# Minibinder variants against a Microlunatus endophyticus winged helix protein

The target is a winged helix DNA-binding domain-containing protein from Microlunatus endophyticus, and the sequence used may be just one domain.

Target sequence: MFEYVTLCGFPLDHETAAQALVEPARRMGADYSSDALDVLIDASHGYPYFLQEYGASIWDLAASSTFTVSDAKAAIEVGQAQLDAGFYPGRWDRATGTERRYTIAMAALTDPEPMTRAIADHLETTLSSVSGIRDELIKKRMIYSPERGRVAFTVPGMSEYIRRQTDTQSPGQTGQPRHAGP

Starting binder, 74 residues: MSEIERLRDKIFDVLINPDLDREEKRKSLEEIFEEVKELARTGRVSAQELRFSFAVQFSVFPDLSKAFEELLDQ

A model of the two together, with the target as the first chain:
Amino acid sequence: MFEYVTLCGFPLDHETAAQALVEPARRMGADYSSDALDVLIDASHGYPYFLQEYGASIWDLAASSTFTVSDAKAAIEVGQAQLDAGFYPGRWDRATGTERRYTIAMAALTDPEPMTRAIADHLETTLSSVSGIRDELIKKRMIYSPERGRVAFTVPGMSEYIRRQTDTQSPGQTGQPRHAGP
Amino acid sequence: MSEIERLRDKIFDVLINPDLDREEKRKSLEEIFEEVKELARTGRVSAQELRFSFAVQFSVFPDLSKAFEELLDQ
Repeated sequence: MFEYVTLCGFPLDHETAAQALVEPARRMGADYSSDALDVLIDASHGYPYFLQEYGASIWDLAASSTFTVSDAKAAIEVGQAQLDAGFYPGRWDRATGTERRYTIAMAALTDPEPMTRAIADHLETTLSSVSGIRDELIKKRMIYSPERGRVAFTVPGMSEYIRRQTDTQSPGQTGQPRHAGP
Repeated sequence: MSEIERLRDKIFDVLINPDLDREEKRKSLEEIFEEVKELARTGRVSAQELRFSFAVQFSVFPDLSKAFEELLDQ
């Protein structure tokens, strides 16, 4: 009998995620409001790596021993910047140029679990031409197959990260200042 | 790439690996925990930096989380 295996990165349920944030804080004499915990946990999607980033950031930001929703929102911004500086590029750098083109096509589609046919169509090629690239990305755990004929990024936020990288390099970007002094 | 970044990535890759069941993931994380203990023993990384780098990732398994905090409290 074939058993279904989930590739969600082993996200923590809310209660476990809350404990994982609160216990280290209490060792240092701090605590969270329940609303602050909810904001951080929701932003992390329950992923321990993201919870870790946000928990470190709120420690640096908070002025008092009880962390507020305002502290949590600021910590998410700082933590996101840290993820963009290290975690996301470290994973994207594992992909070759042709593999990156595949992930860029995935990120350009609005469906978070795009059909492999839609990806091939976006790349103007056939499924058979990109099947090896898909398989290599799965082996590298950049993507997974949530159901037959579909793929998704293993990590939340990866498609947004890729779009940010490709949009800043897109032809015709008009927001760049060209001259000193107005 | 720092040793901390390498170990955090290694933990993440175990957790998302579809070929490992829960017990196999636990065993793999236990092996990585031994590497974190060695990093701690060098004295090159503070207990606070270790806590902010690994505590939440080890919380996936309560026994590992407890062992990690005990390591840092020594």

The site spans a nonpolar patch around target F10, Y47, P48 and Y49, a helical face carrying Q52 and W59, and several arginines, including R27, R91 and R141. All structures and outcomes here are computed predictions, untested by experiment. Each variant mutates the reference, the best binder so far, and is compared with it.

## 1. V56→N

As a result of V56→N, predicted affinity decreases sharply. In the reference, this helix 3 valine nestles against target P48, L51 and Q52. The variant has no reliable docked structure, probably because an amide is poorly suited to that largely nonpolar spot.

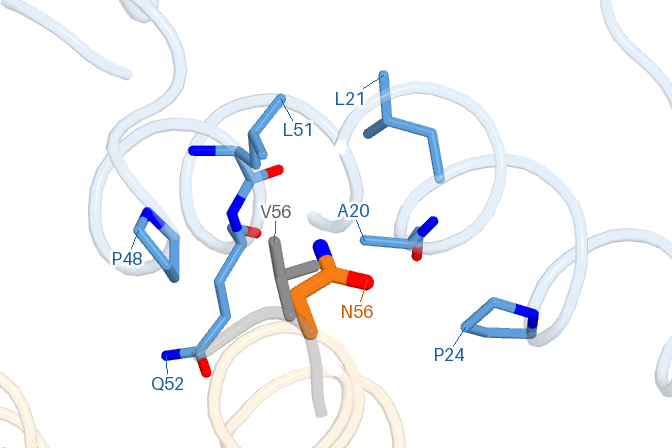
V56→N beside target P48, L51 and Q52, with the old side chain gray, the new one orange and target residues blue. The close-ups each come from a single predicted structure, whose polar contacts are dashed; a bond that most other predictions lack is treated as absent in the text.

## 2. F12→S/L15→R/R51→W

The effect of F12→S/L15→R/R51→W on predicted binding is a large reduction. Binder F12 normally touches target Y47, Y49, F87, R91 and V155, while L15 meets target F10 and R51 meets target P24. The placement becomes uncertain. Losing two hydrophobic helix 1 side chains is a plausible cause, though no mutation is isolated.

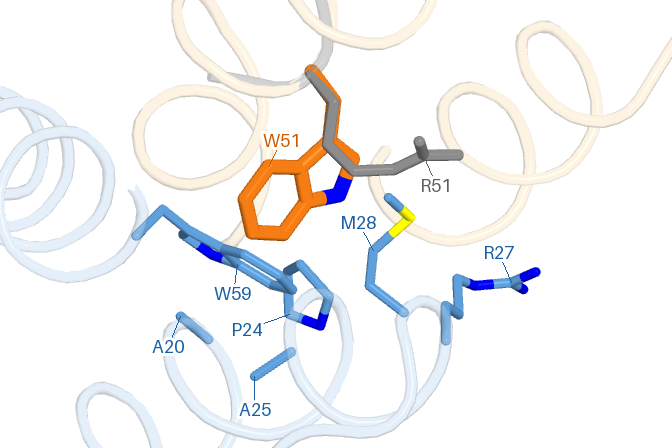
R51→W overlaid on the reference pose, near target P24, R27 and M28.

## 3. A55→I/F61→S

Variant A55→I/F61→S has much lower predicted affinity than the reference, and no convincing pose. The backbone of binder A55 bonds to target Q52, and the loop residue F61 rests on target F10. Branched isoleucine may crowd the first contact, or serine may leave the second uncovered.

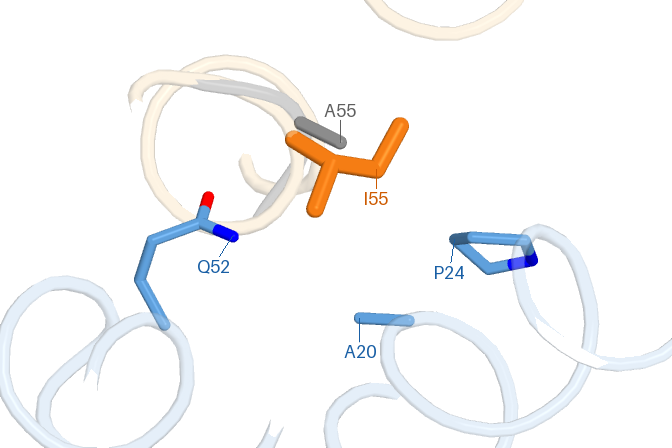
A55→I overlaid on the reference pose, near target A20, P24 and Q52.

## 4. R8→A/D9→V

When R8→A/D9→V is introduced, the modelled complex is about as tight as before, and the reference stays. Helix 1 gives up salt bridges from R8 to target E53 and from D9 to target R91 and R94. Alanine only grazes the target, but valine settles against target Y49, which may compensate.

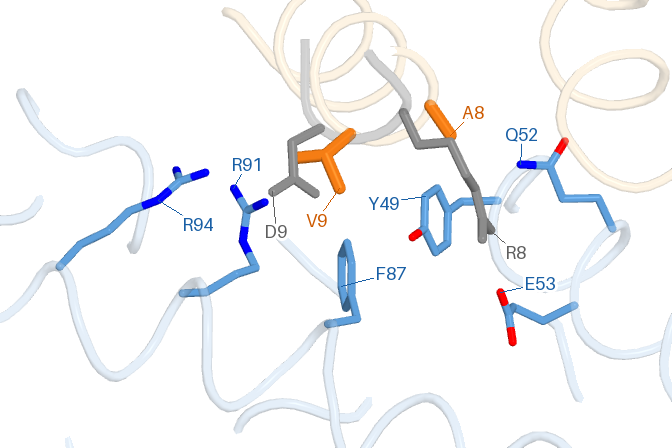
R8→A/D9→V with target Y49, E53, R91 and R94.

## 5. V60→M/F61→V

In this model, V60→M/F61→V appears to leave the binder worse at binding. Binder V60 sits among target F10, L12 and P48, with F61 also on target F10. The new pose is doubtful, but a longer side chain next to a smaller one may fit this patch poorly despite remaining hydrophobic.

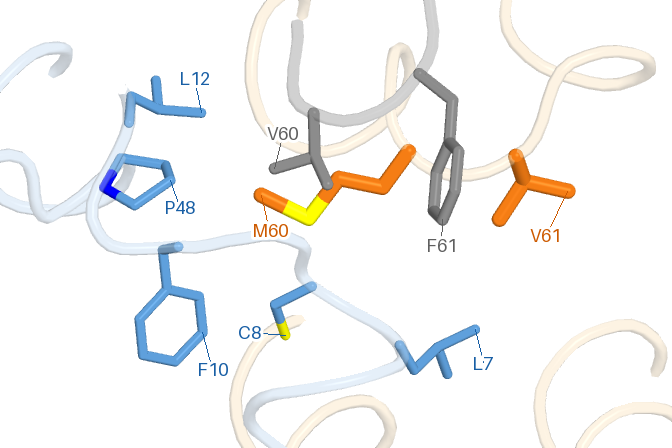
V60→M/F61→V with target F10, L12 and P48.

## 6. D9→Y/I16→M/D19→L

The binder bearing D9→Y/I16→M/D19→L is predicted to perform like the reference and is not kept. Tyrosine trades the aspartate's salt bridges for contact with target Y49 and F87, including a hydrogen bond to the F87 backbone. Methionine keeps target T154 and exchanges G9 and R141 for Y47. Leucine drops a marginal contact with target R141.

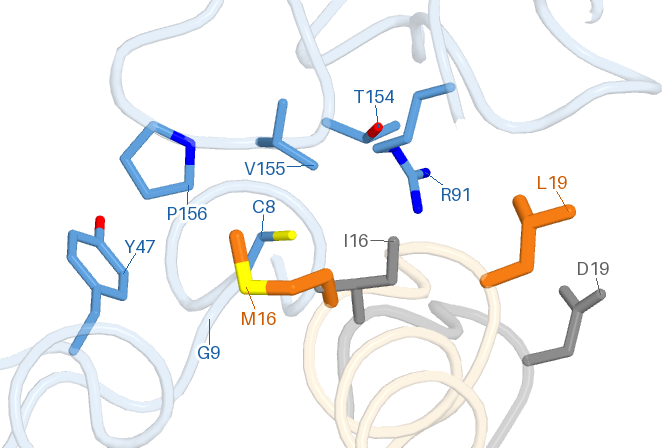
I16→M/D19→L near target G9, Y47 and T154.

## 7. R8→G/V60→L/F61→Y

As a result of R8→G/V60→L/F61→Y, computed affinity falls steeply, and the docking is unreliable. Glycine removes the arginine's contacts with target Y49 and E53 and may loosen helix 1. The other mutations add bulk and a hydroxyl beside target F10. Any of these could be responsible.

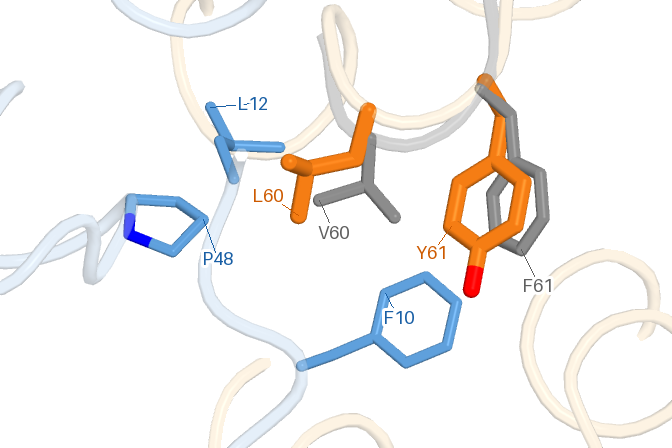
V60→L/F61→Y overlaid on the reference pose, near target F10, L12 and P48.

## 8. Q57→E

The effect of Q57→E on modelled binding is a severe reduction, with no trustworthy pose. This helix 3 glutamine lies against target P48 and Y49. Glutamate has nearly the same shape, so burying a charge or losing the amide's hydrogen bond donor is the likely cost.

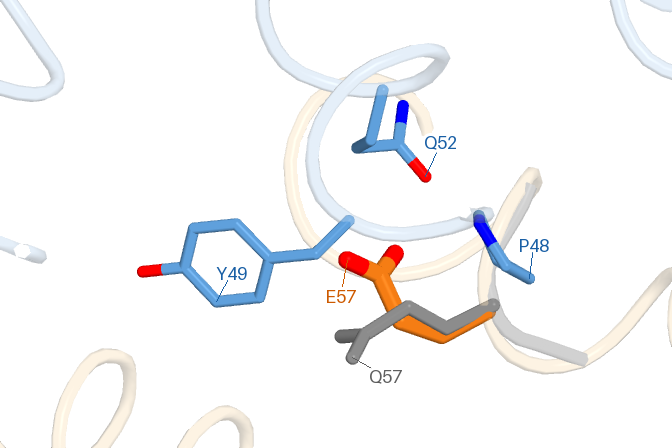
Q57→E overlaid on the reference pose, near target P48, Y49 and Q52.

## 9. E30→Q/A55→S

Variant E30→Q/A55→S has higher predicted affinity and becomes the reference. Position 30, in helix 2, makes no lasting target contact before or after, and serine retains the alanine's backbone bond to target Q52. A few contacts elsewhere disappear, so the interface does not explain the gain.

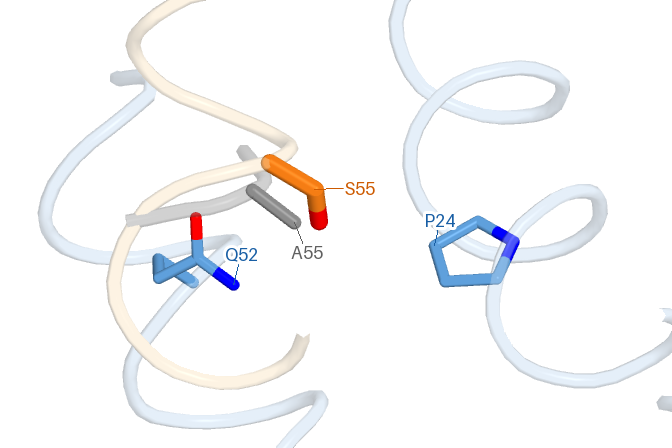
A55→S beside target P24 and Q52.

## 10. L15→A/F54→Q/D73→I

When L15→A/F54→Q/D73→I is introduced, the predicted complex is far weaker and its arrangement unclear. The mutations shorten the leucine touching target F10, replace a helix 3 aromatic whose backbone bonds to target Q52, and remove helix 4's D73 salt bridge to target R27. Their costs cannot be separated.

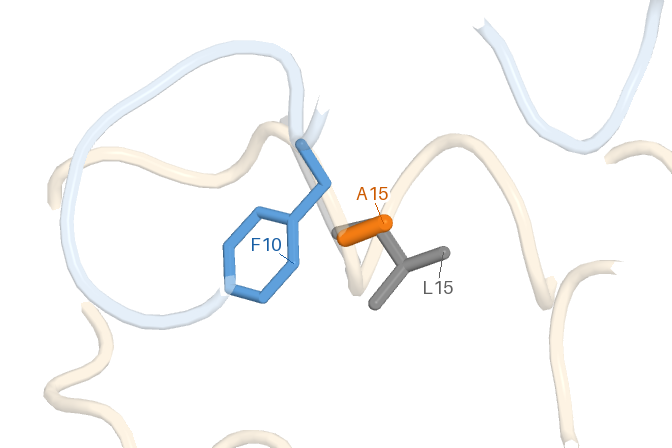
L15→A overlaid on the reference pose, beside target F10.

## 11. R8→E/Q57→F

In this model, R8→E/Q57→F appears to leave the binder much worse at binding, without a dependable pose. Glutamate replaces the salt-bridge partner of target E53 with a like charge. Phenylalanine puts a bulky ring where glutamine met target P48 and Y49. Either repulsion or crowding could account for the loss.

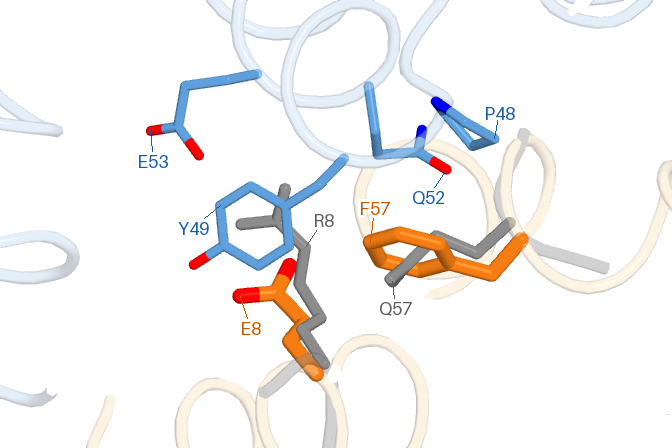
R8→E/Q57→F overlaid on the reference pose, near target P48, Y49 and E53.

## 12. F52→L

The binder bearing F52→L outperforms the reference in predicted binding and replaces it. Leucine keeps the phenylalanine's contacts with target M28, A56 and W59 and its backbone bond to target Q52. Binder Q48, R51 and S55 gain contacts with target W59, R27 and P24, respectively, suggesting that the smaller side chain lets helix 3 sit closer.

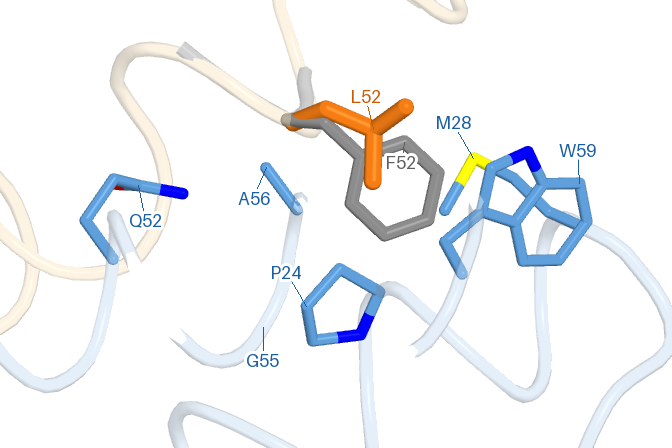
F52→L among target M28, Q52, A56 and W59.

## 13. D9→V/K10→E

As a result of D9→V/K10→E, predicted affinity increases, and both mutations are carried forward. Valine exchanges the salt bridges to target R91 and R94 for nonpolar contact with target Y49 and F87, while binder E5 gains a hydrogen bond to target Y49. Position 10 stays off the interface. Valine may be responsible, but it is never tested alone and gives no net gain alongside R8→A.

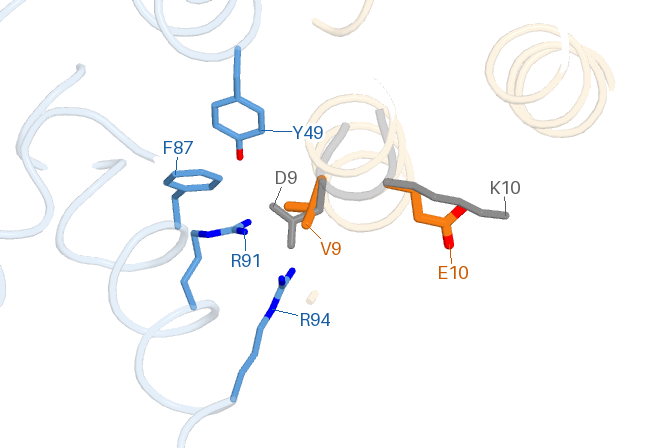
D9→V/K10→E near target Y49, F87, R91 and R94.

## 14. N17→D/D21→S

The effect of N17→D/D21→S on predicted binding is neutral, so the reference stands. In the loop after helix 1, aspartate converts a hydrogen bond with target R141 into a salt bridge, perhaps of little extra value near solvent. Neither residue at position 21 steadily touches the target.

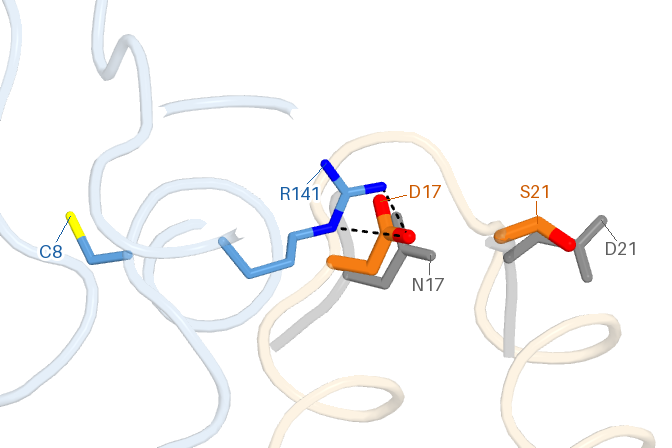
N17→D/D21→S near target C8 and R141.

## 15. Q48→R/L52→F

Variant Q48→R/L52→F has lower predicted affinity than the reference. Arginine forms a salt bridge with target D60 but loses the glutamine's contact with target W59. The restored phenylalanine additionally touches target G55, while binder R51 and S55 lose target M28 and P24. The ring may be holding helix 3 away.

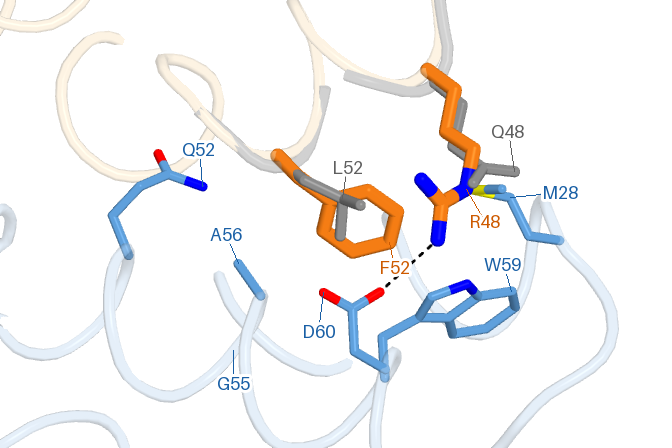
Q48→R/L52→F with target M28, W59 and D60.

## 16. N17→D/L52→F

When N17→D/L52→F is introduced, the modelled complex is weaker. Aspartate again pairs with target R141, and phenylalanine keeps the leucine's partners, but binder Q48, R51 and S55 each lose a contact. Since the variant pairing N17→D with D21→S is neutral, phenylalanine is the likelier cause.

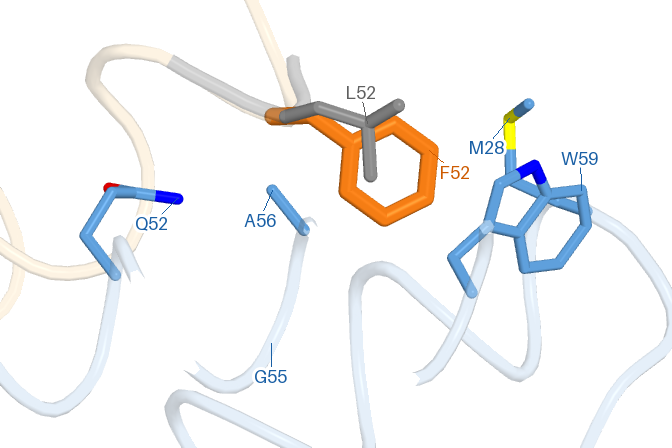
L52→F among target M28, A56 and W59.

## 17. P18→K/K27→R

In this model, P18→K/K27→R appears to leave the binder no better or worse at binding, and it is not adopted. The loop lysine reaches target Y144, whereas proline made no steady contact. Binder position 27, in helix 2, remains off the interface. The added peripheral contact seems to count for little.

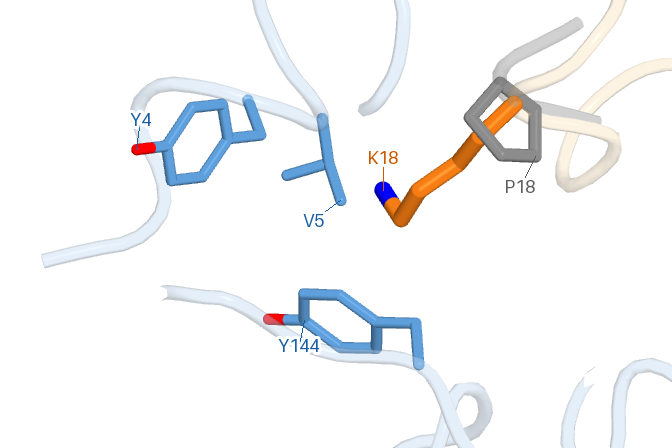
P18→K near target Y4, V5 and Y144.

## 18. N17→D/P18→K/R51→E

The binder bearing N17→D/P18→K/R51→E is predicted to outperform the reference and takes its place. Aspartate pairs with target R141 and lysine touches target Y144. Binder R51 lay against target P24, R27 and M28, positive charge beside positive charge, whereas glutamate makes no steady contact. The pose shifts, and binder F12 gains target F50. Both loop mutations appear earlier in neutral variants, so relief of repulsion at position 51 is a plausible, though unisolated, explanation.

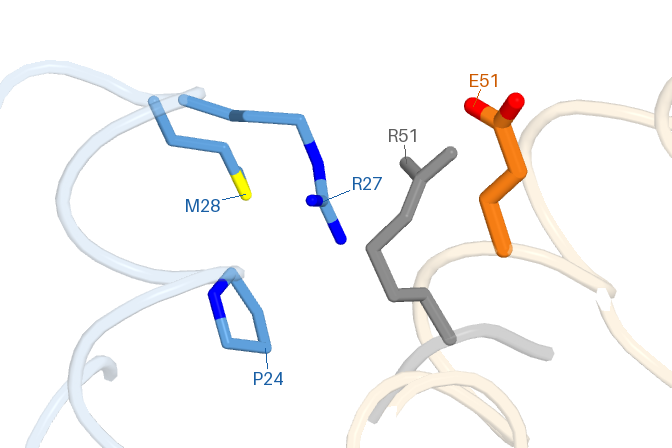
R51→E near target P24, R27 and M28.

## The resulting design

The best design overall is variant 18, which carries D9→V/K10→E/N17→D/P18→K/E30→Q/R51→E/F52→L/A55→S. Its predicted binding is far better than the starting binder's, and its interface is modelled with confidence.

Final sequence: MSEIERLRVEIFDVLIDKDLDREEKRKSLQEIFEEVKELARTGRVSAQELELSFSVQFSVFPDLSKAFEELLDQ

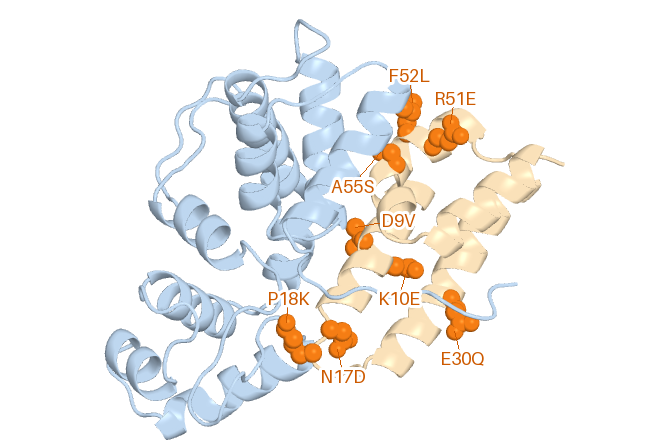
The whole final complex, with the target pale blue, the binder pale orange and side chains that differ from the start as orange spheres.

## What this target wants from a binder

The predictions favor a hydrophobic center. Binder F12, L15 and I16 cover the region around target Y47, V56 fits against target P48 and L51, and V60 and F61 cover target F10. On helix 3, they favor leucine over phenylalanine at 52, a small residue at 55 and glutamine at 57, with backbone hydrogen bonds to target Q52. Valine or tyrosine at 9 can stand in for the original salt bridges by contacting target Y49.

At the rim of the final model, binder D13 pairs with target R91, and D17 and D19 with target R141. Helices 2 and 4 also meet the target's N-terminal segment around F2 and V5, though no variant isolates the value of those contacts.

The predictions argue against asparagine at 56 and glutamate at 57. Less certainly, since these changes come in combinations, they discourage shrinking F12 or L15, reshaping V60 and F61, adding bulk at 55 or 57, and placing like charges opposite target R27 or E53.